# Side-chain changes in a minibinder against MJ0327

A phenylalanine marks one end of the binding site on MJ0327, an uncharacterized protein from Methanocaldococcus jannaschii. An 82-residue minibinder pairs its first strand with the target strand bearing this ring and lays its first helix alongside. All structures and binding outcomes here are computed from modeled interfaces, not measured.

Target sequence: MINMKVAISMDVDKISNSFEDCKYFLIVRIDDNEVKSTKVIFNDESGKKSIVKENVNAIICKNISEENYKKFSKKIEIYHAEGDDVDKNISLFIEGELSKISNP

Starting binder, the first lead: MSEKDRLIAAAPRRVVREARRLGIPFAEVTYDADDTILEIIIGLSPDRPPIEIEVELLSEEDLRRVAEKGEISGRIRVRRLN

Here is the predicted structure of the unmutated complex.
């Protein structure tokens, strides 16, 4: 996996049940199958920094609304998280083992 | 994931957790393994510009301390963003 940037919707230390209502996004840059950079950005309603500015290639989430799926899926691959453990899901993503969401 | 990958993924999350525990209303945290810079941008008030804290982590042990304990050490530079 070469030069991929993925956003993961997070609550505290686990993947959030909701993309829209998560506490923050963990942005992970992966190159040569290694984690090279990580960034935390708050999911804040007003004046919030959108993950759009982060230019991610992928999103990992448990659930996403139809509205947000349509918004992001034009340019961004959206993957279904397997459970709520972030390290496991990063590993599965690197290995190409996460399933894409096609029907929100 | 290697142990180093896990530490890299955990470090910004742990710093944000500590910032929230301290009541800091806004925090954005980035760690880059290529230059070993931990960048912390905190807003203490909406009326003032944020503070940027750059921490160069000088060893994997510095990274482990951040990721596991939220303890920040290394070469620290602080400036206020205008």
């Amino acid at each position: 996996m070469i030069n991929m940037k993925v956003a993961i919707s997070m609550d505290v230390d686990k993947i959030s049940n909701s993309f829209e209502d998560c506490k923050y996004f963990l942005i992970v840059r992966i190159d040569d199958n290694e984690v090279k950079s990580t960034k935390v950005i708050f999911n804040d309603e007003s004046g919030k920094k959108s993950i759009v500015k982060e230019n991610v290639n992928a999103i990992i989430c448990k659930n996403i609304s139809e509205e947000n799926y349509k918004k992001f899926s034009k340019k961004i691959e959206i993957y279904h998280a397997e459970g709520d453990d972030v390290d496991k899901n990063i590993s599965l993503f690197i290995e190409g083992e996460l399933s894409k969401i096609s029907n929100p | 994931m290697s142990e180093k990958d896990r530490l890299i993924a955990a470090a910004p999350r742990r710093v944000v957790r500590e910032a929230r525990r301290l009541g800091i209303p806004f925090a954005e945290v980035t760690y880059d393994a290529d230059d070993t810079i931990l960048e912390i941008i905190i807003g203490l008030s909406p009326d003032r510009p944020p503070i940027e804290i750059e921490v160069e982590l000088l060893s994997e042990e510095d990274l482990r301390r951040v990721a596991e304990k939220g303890e920040i050490s290394g070469r620290i530079r602080v400036r206020r963003l205008n």

## Round 1: D5S and I8V

The D5S/I8V variant will, by prediction, gain a great deal of affinity, and it becomes the current lead. Both positions lie in the binder's first helix. S5 keeps the aspartate's hydrogen bond to the backbone of target V35 and adds one to target E34, as does binder S2. V8 retains the isoleucine's contacts with target V35 and T38 and also rests against S37.

Removing a negative charge near target E34 may help, but the changes arrive together, so neither can take the credit alone.

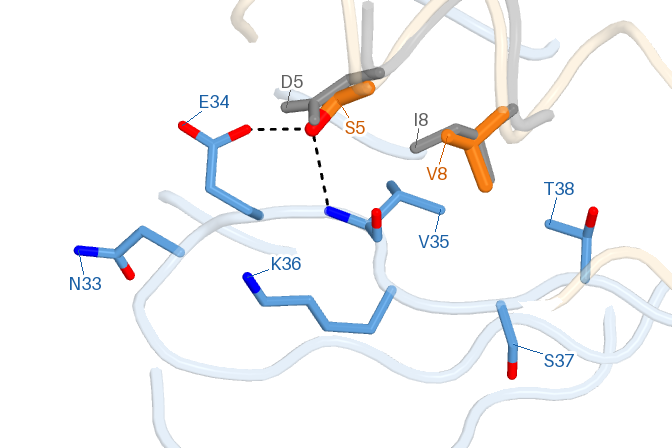
D5S and I8V beside target E34, V35, S37 and T38, with old side chains gray, new ones orange and target residues blue. Dashes in these pictures mark polar contacts in a single prediction; the text goes by what most predictions agree on, which may be fewer bonds.

## Round 2: A9L, R17L, R20E and T30S

Probably, A9L, R17L, R20E and T30S leave the modeled binder holding slightly more tightly, and all four are carried forward. In the helix, A9 only grazes the target, whereas L9 reaches target V28, V86, D87 and I90, a largely hydrophobic patch. E20 forms a salt bridge with target K23, which the arginine could not do.

L17 trades a salt bridge with target D13 for simple packing, while binder R13 picks up a bridge to that aspartate. On the strand, S30 lies against target K39 as the threonine did.

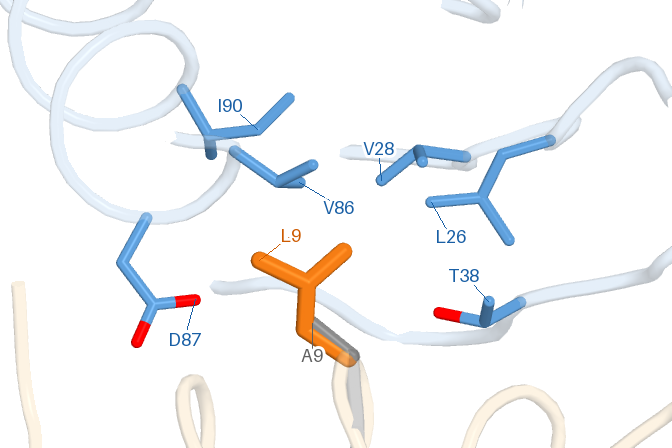
A9L among target L26, V28, V86, D87 and I90.

## Round 3: M1D and E20R

Modeling suggests that, upon M1D and E20R, the binder loses a little affinity, so the current lead stays. At the binder's N-terminus, D1 gives up the methionine's packing against target D87 and I90 for a hydrogen bond to S91. R20 loses the bridge to target K23. Each change puts a charge near a like charge on the target, a plausible reason for the decline.

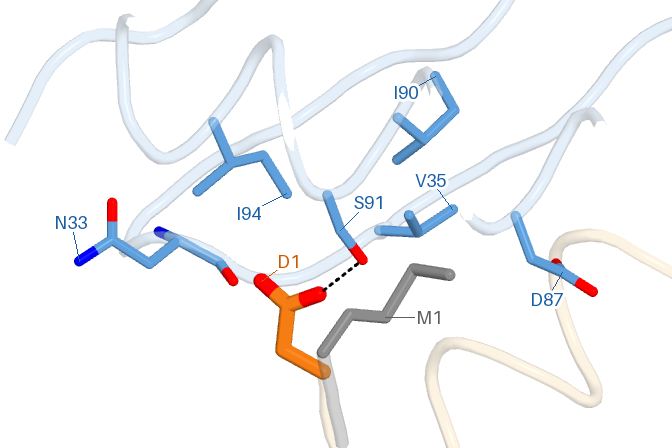
M1D near target D87, I90 and S91.

## Round 4: S5D, R6E, E20R and D32P

The modeled complex suggests that S5D, R6E, E20R and D32P, versus the current lead, loosen binding severely, and the set is dropped. The binder can no longer be placed reliably, so its new contacts are unknown.

In the lead, S5 bonds to target E34, R6 sits near target D87, and E20 and D32 pair with target K23 and R29, respectively. The changes could spoil these polar matches, and proline may distort the binder's strand, but no single culprit is isolated.

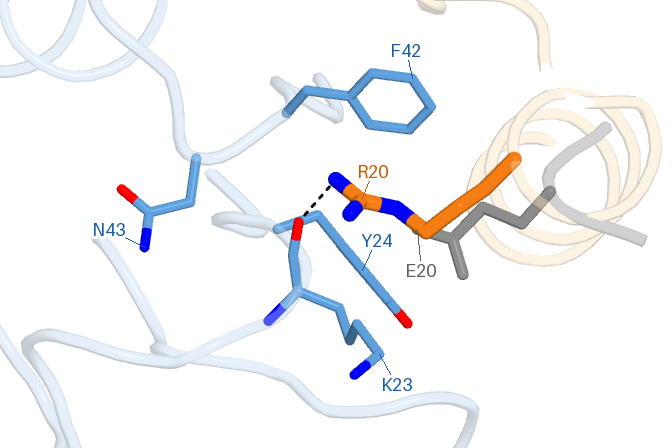
E20R with target K23, Y24 and F42, the old binder overlaid on the new pose.

## Round 5: V8I, A27R, S30I and A33E

Consider V8I, A27R, S30I and A33E, which together tend to leave predicted binding alone and are not kept. I8 and I30 repeat their predecessors' contacts. On the strand, R27 gains a backbone hydrogen bond with target F42, and in the following loop E33 adds a salt bridge to target K36. Binder V16 loses touch with target F42, though binder F26 now meets it. Extra contacts evidently need not mean a better design.

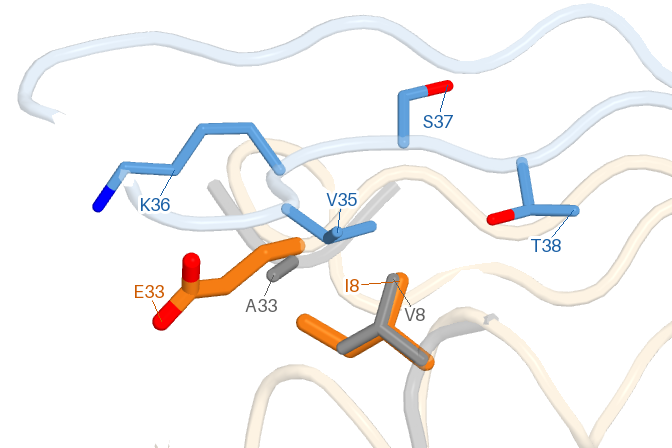
V8I and A33E along target V35, K36, S37 and T38.

## Round 6: M1D and V8I

The M1D/V8I variant is predicted to lose a little affinity and is set aside. I8 touches the same residues as the valine, but D1 finds no lasting partner, and binder S2 and S5 lose their hydrogen bonds to the target. M1D has now accompanied two slight declines, suggesting that an acid fits poorly near target D87.

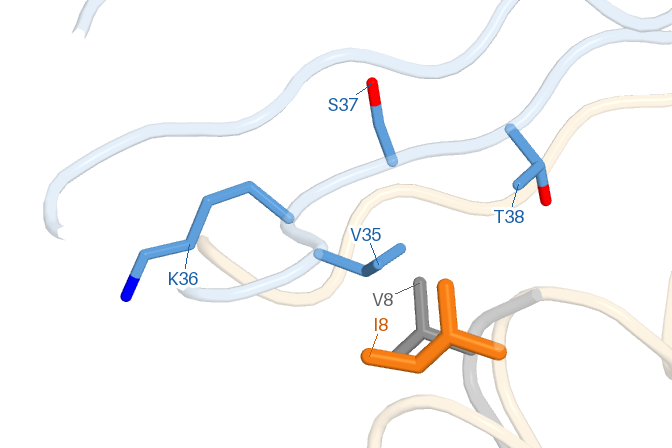
V8I beside target V35, S37 and T38.

## Round 7: M1S and L9H

Probably, M1S and L9H leave the modeled binder holding about as tightly, so the current lead stands. S1 exchanges the methionine's packing for a hydrogen bond to target S91. H9 loses the leucine's contacts with target V28 and V86, but sits against V35, D87 and I90 and hydrogen-bonds to D87. Polar bonds at the patch's rim may offset the lost hydrophobic contact.

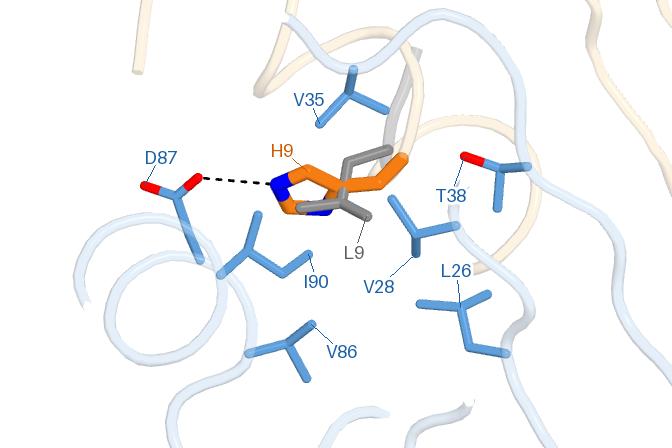
L9H among target V28, V35, D87 and I90.

## Round 8: F26V and D34E

Modeling suggests that, upon F26V and D34E, the binder gains affinity, making this variant the current lead. Both positions are in binder loops. Binder E34 preserves the aspartate's salt bridge with target R29 and also leans on target K36, presumably thanks to its extra methylene. Binder position 26 only brushes target F42 before and after. The contacts point toward D34E, although F26V may contribute in ways they do not show.

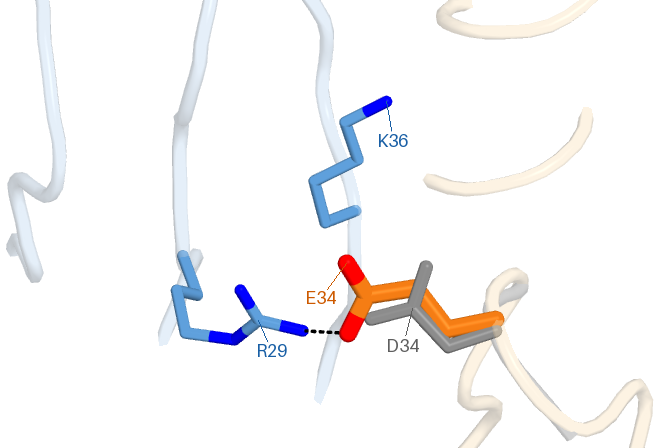
D34E with target R29 and K36.

## Round 9: A27L and Y31V

The modeled complex suggests that A27L and Y31V, versus the current lead, hardly alter binding, and neither is adopted. L27 stays at the fringe of the interface, near target V40 and F42. V31 keeps the tyrosine's backbone hydrogen bond with target T38. Because that bond uses main-chain atoms, another strand-friendly residue can plausibly serve equally well.

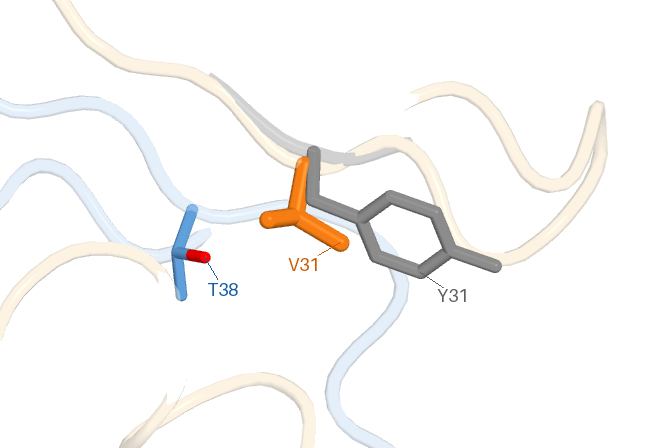
Y31V beside target T38.

## Round 10: L9V and E20D

Consider L9V and E20D, which tend to leave computed binding where it is, so the lead is unchanged. Both shorten a helix side chain. L9 touches target V28, V35 and I90 in the current lead, and V9 keeps the latter two. D20 falls short of a salt bridge with target K23, which suggests that this bridge is dispensable.

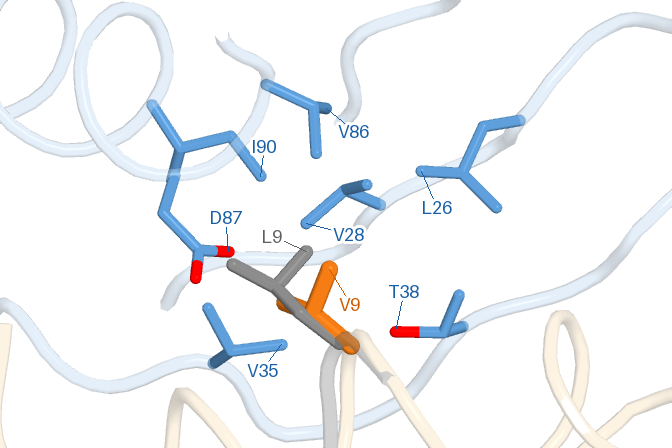
L9V among target V28, V35 and I90.

## Round 11: S5D and Y31F

The S5D/Y31F variant is expected to keep roughly the affinity of the current lead and does not replace it. F31 maintains the backbone pairing with target T38. D5 still bonds to the backbone of target V35, but the hydrogen bonds from binder positions 2 and 5 to target E34 disappear. Restoring the aspartate seems to cost little here, a warning against attributing round 1 to serine alone.

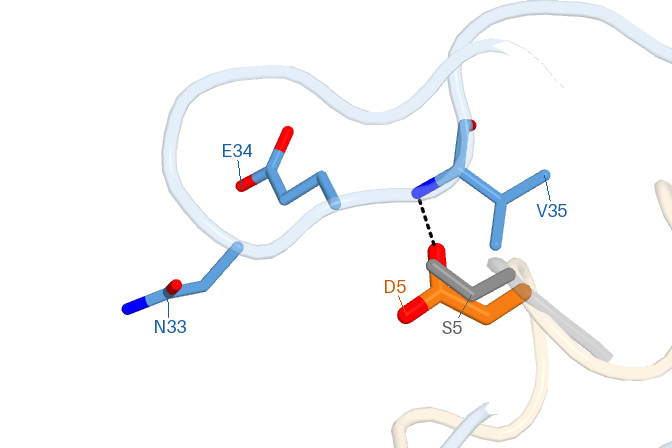
S5D beside target N33, E34 and V35.

## Round 12: M1N and S5R

Probably, M1N and S5R leave the binder's predicted grip about the same, and they are not carried forward. N1 loses the methionine's hold on the target helix. R5 gives up the serine's hydrogen bonds but stays against target V35 and reaches target S91 and the N33 backbone. These new bonds may compensate for the losses.

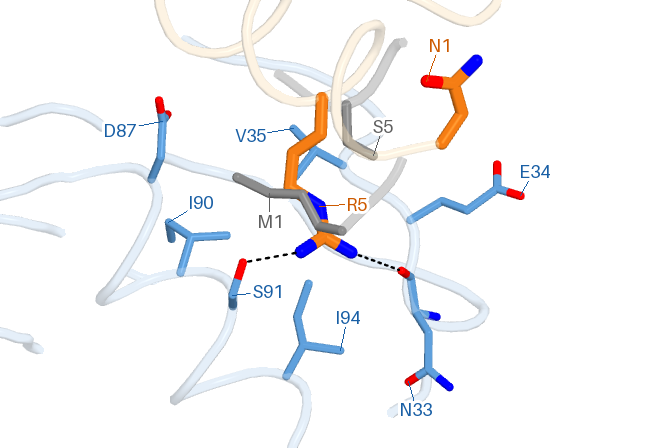
M1N and S5R with target N33, V35, D87, I90 and S91.

## Round 13: S5L and S30L

Modeling suggests that, upon S5L and S30L, the binder loses much of its affinity, so both serines stay. No trustworthy bound arrangement emerges, and contacts cannot explain the result. L5 cannot make the serine's side-chain hydrogen bonds near target E34 and V35, while L30 replaces a residue lying against target K39. Since binder position 30 has tolerated isoleucine, suspicion falls more on position 5, though this is an inference.

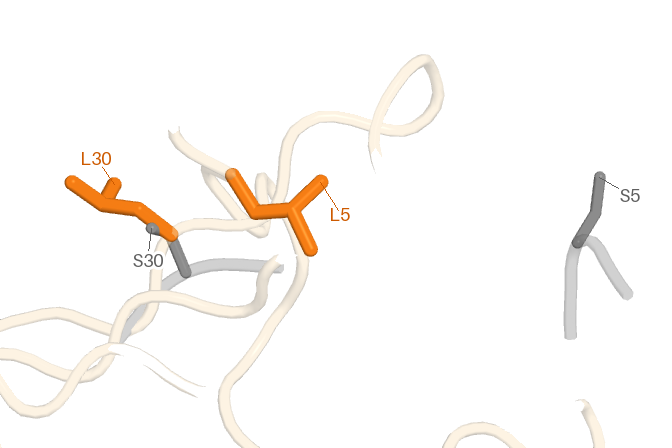
S5L and S30L, with the old binder overlaid on the new pose and no target residue near enough to draw.

## Round 14: V26M and V29T

The modeled complex suggests that V26M and V29T, versus the current lead, make little difference to binding, and neither is retained. M26 settles against target F42, which the valine only skims. T29 keeps the backbone hydrogen bond with target V40 and adds packing there. The contacts do not explain why this closer fit brings no gain.

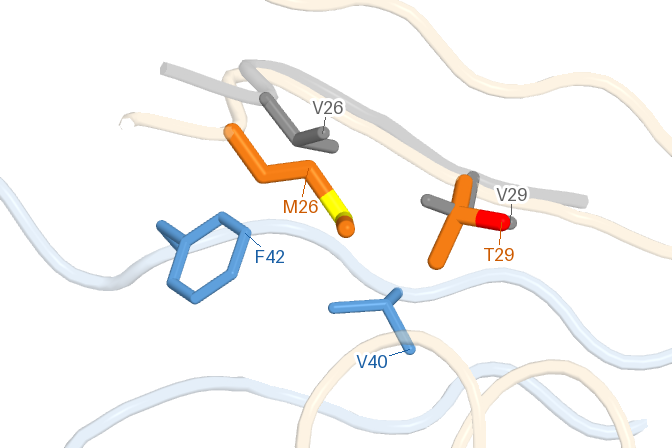
V26M and V29T beside target V40 and F42.

## The resulting design

The best design overall comes from round 8 and carries D5S, I8V, A9L, R17L, R20E, F26V, T30S and D34E. Its interface is modeled with confidence, and it is predicted to bind far better than the start.

Final binder: MSEKSRLVLAAPRRVVLEAERLGIPVAEVSYDAEDTILEIIIGLSPDRPPIEIEVELLSEEDLRRVAEKGEISGRIRVRRLN

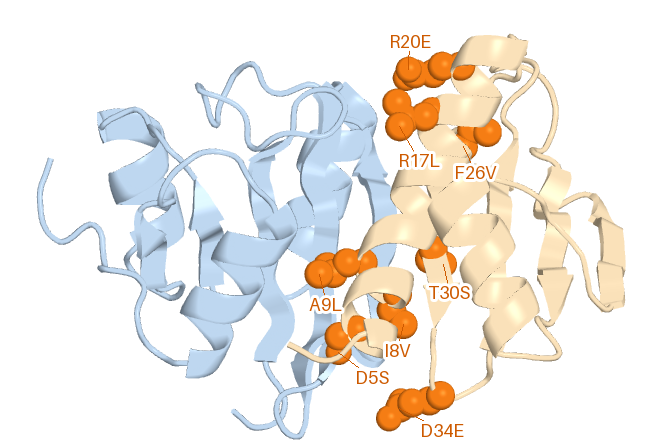
The whole final complex, with the target pale blue, the binder pale orange and side chains that differ from the start as orange spheres.

## What this target wants from a binder

The predictions favor backbone pairing between binder positions 29, 31 and 33 and target V40, T38 and K36, with some freedom in those side chains. Glutamate at binder position 34, tested only alongside valine at 26, appears to suit target R29 and K36.

On the binder's helix, they favor a hydrogen-bonding residue at 5, with serine there and valine at 8 a good pairing. Leucine at 9 covers the patch around target I90, and valine or histidine is tolerated. Binder P12, R13 and V16, never varied, engage target T38, D13 and F42, respectively.

The predictions caution against aspartate at binder position 1, arginine at 20, leucines at both 5 and 30, and the combination of S5D, R6E, E20R and D32P. Each warning rests on changes made in groups.